Client: The target is V-type ATP synthase subunit F from Anaerolineae: MGRLMVITTPDLVSGFQLAGVETFAVEDVEAAEEVLQQLLTGGEASLIVVQRALLEAMNPRLQRQAEASYQPVVMAIPGGLPTLTRGERRRHVSALLRRAIGFQITFGGEQPTGSK

My starting minibinder is: SPEEFRRVLAELLRDEIREYAEDMRRNGRSPRERERLRRKARVIAEFYKRLAGISDEEAERIFREAMREAA

Predicted starting complex, target first:
Amino acid sequence: MGRLMVITTPDLVSGFQLAGVETFAVEDVEAAEEVLQQLLTGGEASLIVVQRALLEAMNPRLQRQAEASYQPVVMAIPGGLPTLTRGERRRHVSALLRRAIGFQITFGGEQPTGSK
Amino acid sequence: SPEEFRRVLAELLRDEIREYAEDMRRNGRSPRERERLRRKARVIAEFYKRLAGISDEEAERIFREAMREAA
């Protein structure tokens, strides 16, 4: 049984890393595609978690390959690129994730979007 | 904290299993599609077990409960 790995944008990377989860930071869809392709064939992963926004923007052929895969299984999570869909179901999960990350990243950087 | 983030990740995995079960029940999935989702859910449940730190028995109960709802 391989490992759980996360492909996400930099804003979420530190949270997953602190939880002891192997994490790949990607800046855009093209980088995400490269990492996913490597992990699909590398044999080290059993579960890959990818931000839904990144996965849905990928090459359709790669999306189908990921959907068909059982070793590793690829799943999507909310978060990442703003406003891809208006999903009320995803608000709960996103809120949980933001709380965990927000508490960790209190004011070290500049964002969150504070009022002036 | 690492523990809080791990719990959030576990909740994400549990929610995905729930979403698969709902999809199978509500969307008229073919037997092939249902089997595909079930196999994926089994893998996700294994990692949920590890992240949540629960026993094999409890993890199996959670998985079977979700799959019963998918019927």
């Amino acid at each position: 049984m391989g490992r759980l790995m996360v492909i996400t944008t930099p804003d979420l990377v530190s949270g997953f890393q602190l939880a002891g989860v192997e994490t790949f930071a990607v800046e855009d869809v093209e980088a995400a595609e490269e990492v996913l392709q490597q992990l699909l064939t590398g044999g080290e992963a059993s579960l890959i978690v990818v931000q839904r926004a990144l996965l849905e923007a990928m090459n359709p052929r790669l999306q189908r390959q990921a959907e068909a895969s059982y070793q590793p299984v690829v799943m999507a999570i909310p978060g990442g690129l703003p406003t891809l869909t208006r999903g009320e179901r995803r608000r709960h999960v996103s809120a949980l994730l933001r709380r965990a990350i927000g508490f960790q990243i209190t004011f070290g950087g500049e964002q969150p979007t504070g009022s002036k | 904290s690492p523990e809080e983030f791990r719990r959030v990740l576990a909740e994400l995995l549990r929610d995905e299993i729930r979403e698969y079960a709902e999809d199978m029940r509500r969307n008229g999935r073919s037997p092939r599609e249902r089997e595909r989702l079930r196999r994926k859910a089994r893998v996700i449940a294994e990692f949920y077990k590890r992240l949540a730190g629960i026993s094999d028995e409890e993890a199996e109960r959670i998985f079977r409960e979700a799959m019963r709802e998918a019927a």

Consultant: All structures and binding outcomes here are computed predictions, not measurements.

Client: The first round is L12Y+V43W. Binder L12 rests on target I77 and V93, and binder V43 on target V73. What happens?

Consultant: The pair is predicted to be strongly deleterious, and no reliable binding arrangement emerges. The large rings may crowd the interface, though either swap could be responsible.

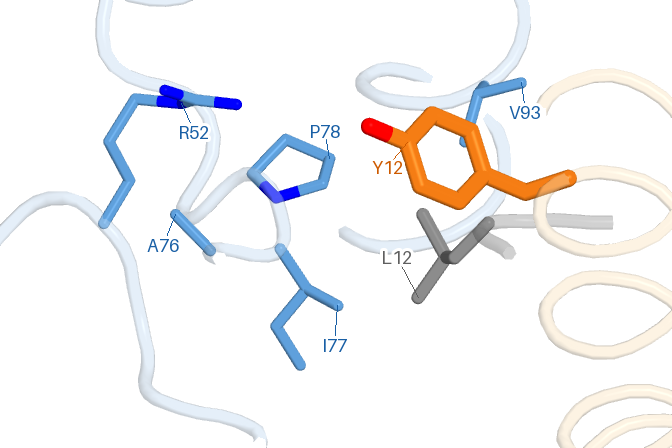
L12Y near target I77, P78 and V93, with the old side chain gray, the new one orange and target residues blue. In every panel, a dashed line is a polar contact in that particular model; the description keeps to bonds found in a majority of the models.

Client: What about E16R? That binder glutamate lies against target M75.

Consultant: It is predicted to be neutral, so it is not kept. Arginine still touches M75, while binder K40 gains a salt bridge to target E67 and binder D15 leaves target V93. Charge seems to matter little here.

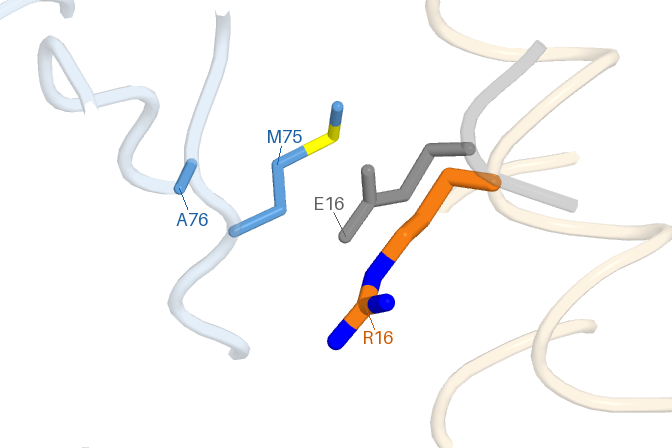
E16R beside target M75 and A76.

Client: And E16F+R36F? Besides E16's contact with M75, binder R36 packs against target Y70 and hydrogen-bonds to it.

Consultant: This is predicted to weaken binding. F16 keeps the M75 contact, and F36 lies along target A68, S69 and Y70 but cannot make the hydrogen bond. That loss may contribute, though the swaps are not separated.

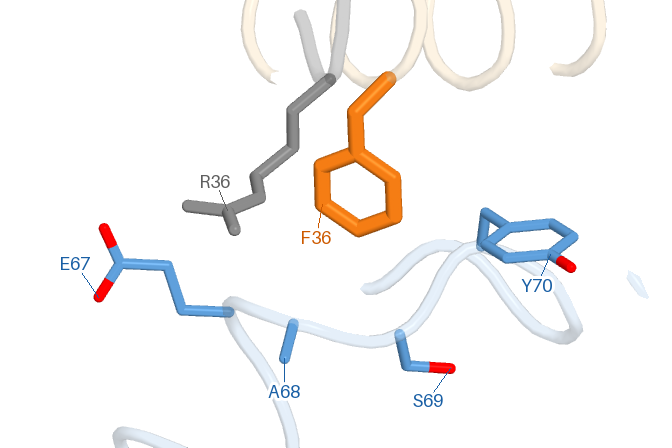
R36F beside target E67, A68, S69 and Y70.

Client: Binder L13, in the first helix, touches target L47 and M75. How does L13V fare?

Consultant: It scores far below the starting design. Valine retains M75 but no longer reaches L47. Leucine's extra length probably fills this hydrophobic patch, and valine is also less suited to a helix.

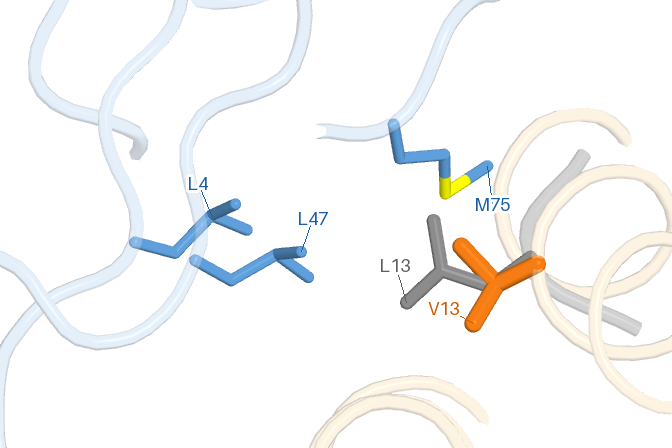
L13V with target L4, L47 and M75.

Client: Next is K40Y, in the second helix. The lysine lies across target Y70 and V73 and hydrogen-bonds to the backbone of target E67.

Consultant: It is predicted to impair binding severely, leaving the binder's placement uncertain. A rigid ring probably cannot mimic a flexible chain that packs along its length and donates a hydrogen bond at its tip.

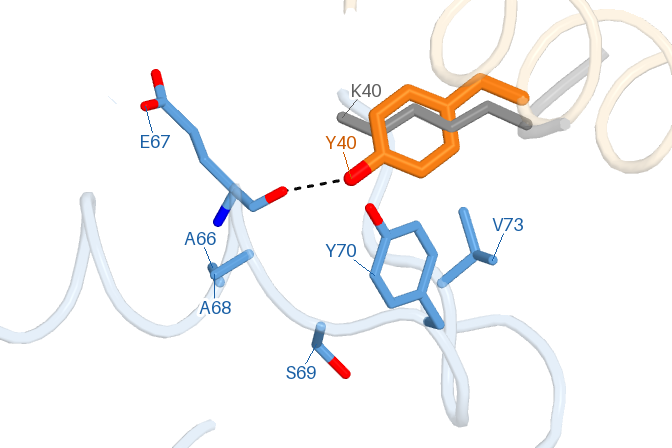
K40Y near target E67, Y70 and V73.

Client: What does V43E do, where the valine meets target V73?

Consultant: The swap is predicted to be highly deleterious, and no dependable complex forms in the model. Pressing a charge against a hydrophobic side chain likely costs hydration with little in return.

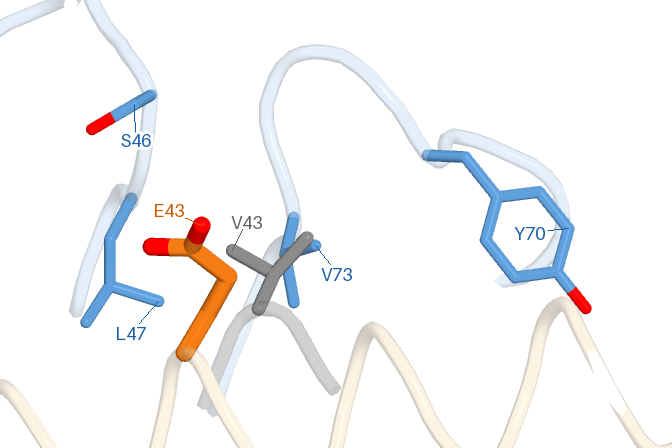
V43E near target L47, Y70 and V73.

Client: How about R6K+L9Q? Binder R6 only grazes target A19, while binder L9 sits against target L4 and F16.

Consultant: Together they score far below the best design so far, still the starting one, with no trustworthy fit. I suspect the polar glutamine on a hydrophobic surface, but R6K could contribute.

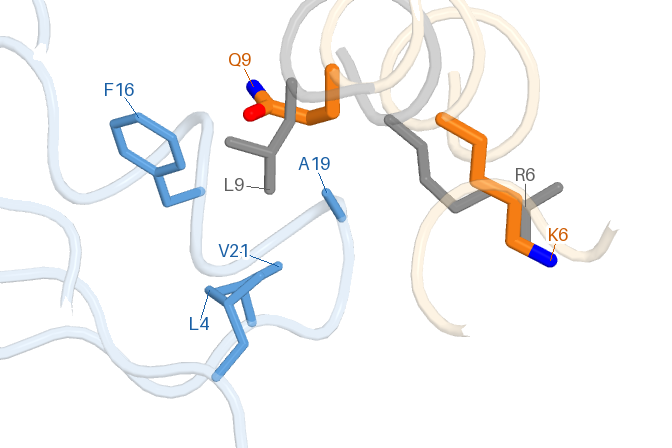
R6K+L9Q laid onto the earlier design's pose, near target L4, F16, A19 and V21.

Client: Binder F5 covers target G15, F16, L97 and A100. What about F5M?

Consultant: It is predicted to leave binding about the same and is not kept. Methionine holds G15, F16 and A100, trading L97 for A19, which binder R6 now also contacts. A flexible hydrophobic chain apparently serves as well as the ring.

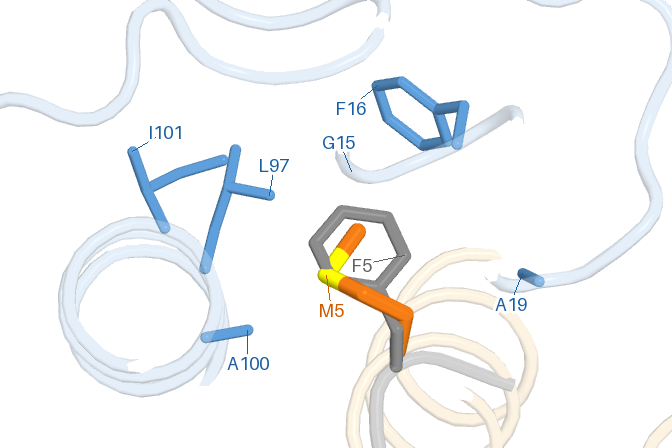
F5M among target G15, F16, A19, L97 and A100.

Client: Then F47H. This binder phenylalanine contacts target M1, R3, L4, S46 and L47.

Consultant: It is predicted to strengthen binding, and it becomes the best design so far. Histidine keeps those neighbors and now hydrogen-bonds to S46. The likely advantage is a flat ring that still packs while offering the serine a polar partner.

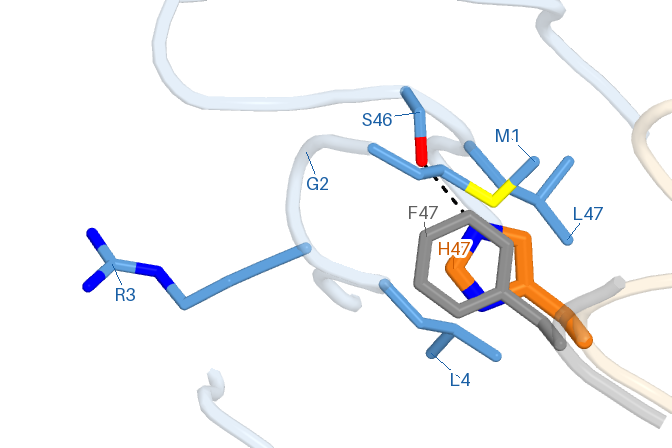
F47H with target M1, R3, L4, S46 and L47.

Client: On that design, what does Y20E+R50V do? Binder Y20 brushes target V73 and V74, and binder R50 rests on target M1.

Consultant: The pair is predicted to impair binding. Neither new residue stays in touch with the target, and binder F5 loses target L97. These peripheral contacts may add up, but their shares are unknown.

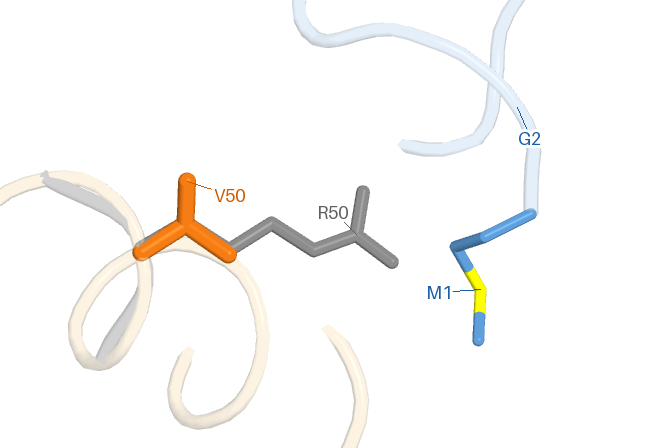
R50V near target M1 and G2.

Client: And E19V+E69K? Binder E19 forms a salt bridge with target R89, while E69, in the binder's third helix, has no lasting target contact.

Consultant: This is predicted to be neutral, so neither swap is kept. Neither new residue holds onto the target; binder L9 gains target V21, and binder F5 loses target L97. The salt bridge looks dispensable, unless other changes offset its loss.

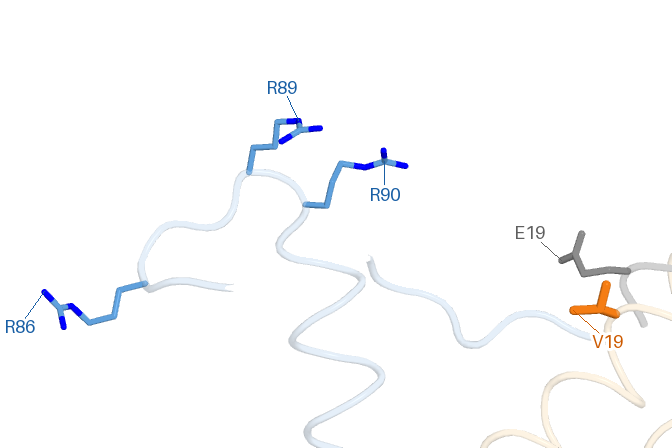
E19V near target R86, R89 and R90.

Client: What about H47L? The histidine lies against target M1, R3, L4 and L47, with its hydrogen bond to S46.

Consultant: It scores far below the best design so far, and the model finds no convincing way to bind. Phenylalanine manages without that hydrogen bond, so losing the flat ring probably matters more.

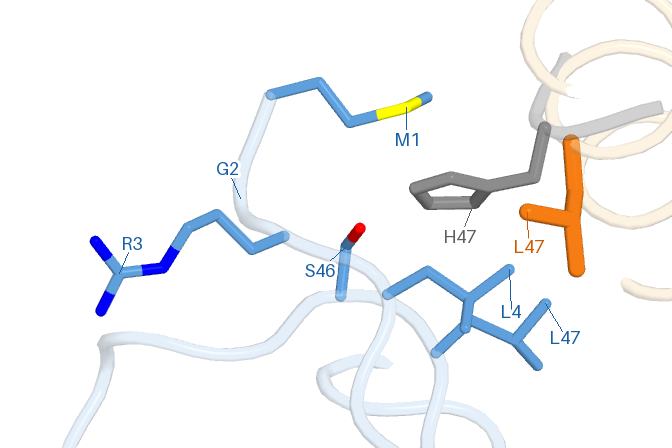
H47L laid onto the earlier design's pose, near target R3, L4, S46 and L47.

Client: How does K40V fare, given the lysine's contacts with target Y70, V73 and the E67 backbone?

Consultant: It is predicted to weaken binding greatly. Valine still touches Y70 and V73, but the hydrogen bond disappears and the binder shifts. Binder F5, R39 and I44 lose target L97, Y70 and L47, respectively. Together with K40Y, this suggests that lysine's reach and amino group help position the helix.

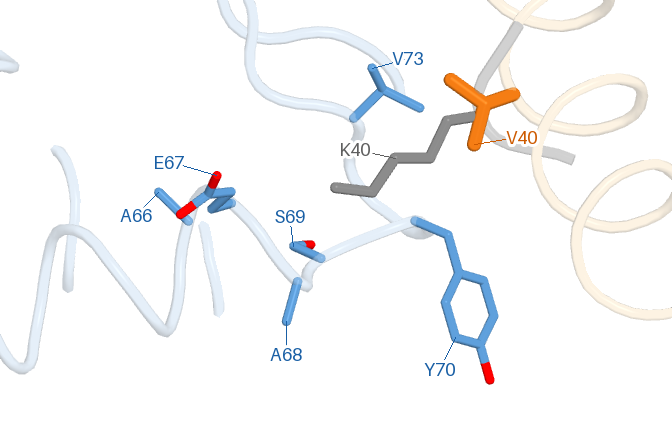
K40V near target E67, Y70 and V73.

Client: Now L12F+L51F. Binder L12 currently touches target I77, P78 and V93, and binder L51 just skims target L4.

Consultant: The combination is predicted to be strongly deleterious. F12 meets target M75, I77 and P78, and F51 reaches target V21, but binder L13 loses target L47. Either ring might pry that contact apart.

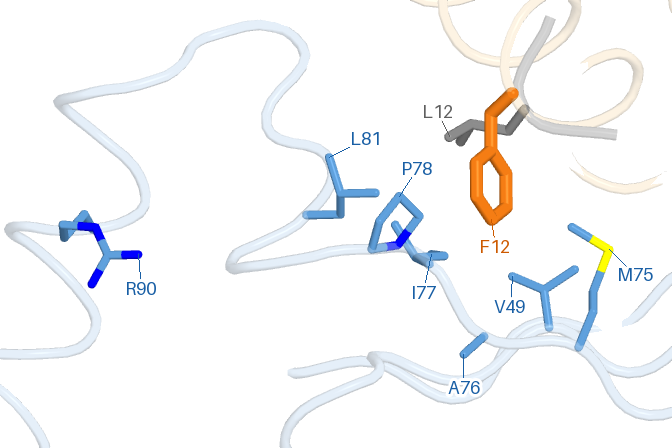
L12F near target M75, I77 and P78.

Client: What about L12D+E46I? That replaces the same leucine, along with binder E46, which rests on target M1.

Consultant: The pair is predicted to be beneficial and becomes the best design so far. D12 keeps target I77 and forms a salt bridge with target R89, while I46 hardly reaches M1. Along the first helix, binder P2, E4 and F5 gain target A19, P82 and L12, respectively, while binder F5 and V8 lose target L97 and L96. The salt bridge is a plausible reason, but neither swap is tried alone.

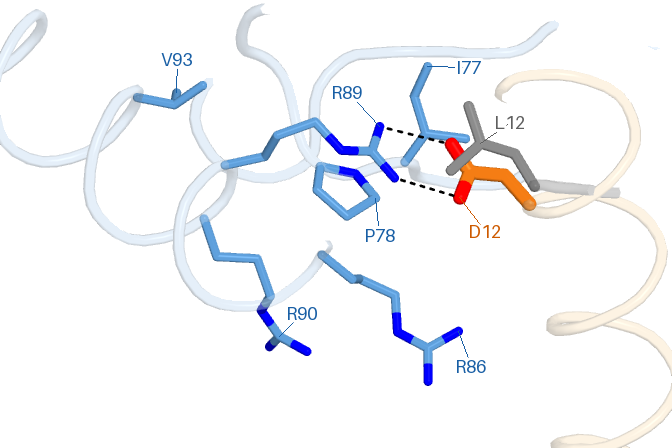
L12D near target I77, R86, R89 and R90.

Client: And V43T+H47N? Binder V43 still meets target V73, and H47 contacts target R3, L4 and L47 and hydrogen-bonds to S46.

Consultant: This scores far below the best design so far, with no credible placement on the target. Threonine adds a hydroxyl at a hydrophobic contact, and asparagine can hydrogen-bond but lacks a ring. Either could explain it.

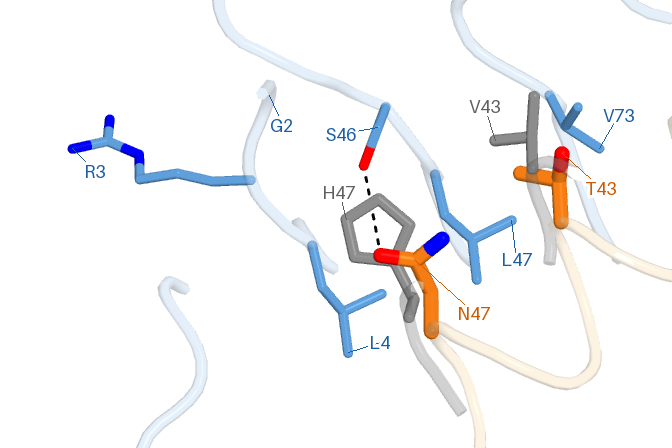
V43T+H47N near target R3, L4, S46, L47 and V73.

Client: Which design is best overall?

Consultant: The one carrying L12D+E46I+F47H, which scores far above the start and has a confidently predicted interface: SPEEFRRVLAEDLRDEIREYAEDMRRNGRSPRERERLRRKARVIAIHYKRLAGISDEEAERIFREAMREAA

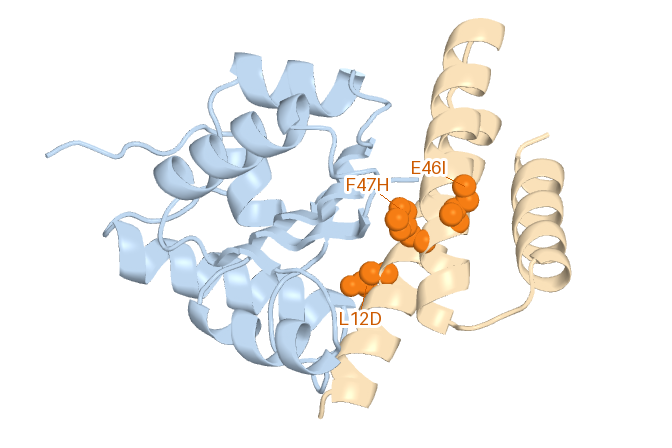
The final complex, with the target pale blue, the binder pale orange and side chains that differ from the start as orange spheres.

Client: So what does this target want from a binder?

Consultant: The predictions favor a hydrophobic center with well-placed polar contacts around it. On the binder's first helix, that means leucine at 13 against target L47 and M75, phenylalanine or methionine at 5 over target G15 and F16, and probably a hydrophobic residue at 9. Aspartate at 12, facing target R89, is favored in combination with isoleucine at 46. Position 16 accepts either charge.

On the second helix, they favor lysine at 40 reaching the target E67 backbone, valine at 43 on target V73, and a ring at 47, preferably histidine paired with target S46. Binder I44 adds hydrophobic packing, and R36's hydrogen bond to target Y70 seems worth keeping.

They argue against valine at 13, tyrosine or valine at 40, glutamate at 43 and leucine at 47. Aromatic rings at 12, tryptophan or threonine at 43, glutamine at 9 and asparagine at 47 also look risky, although each appears only in a paired swap.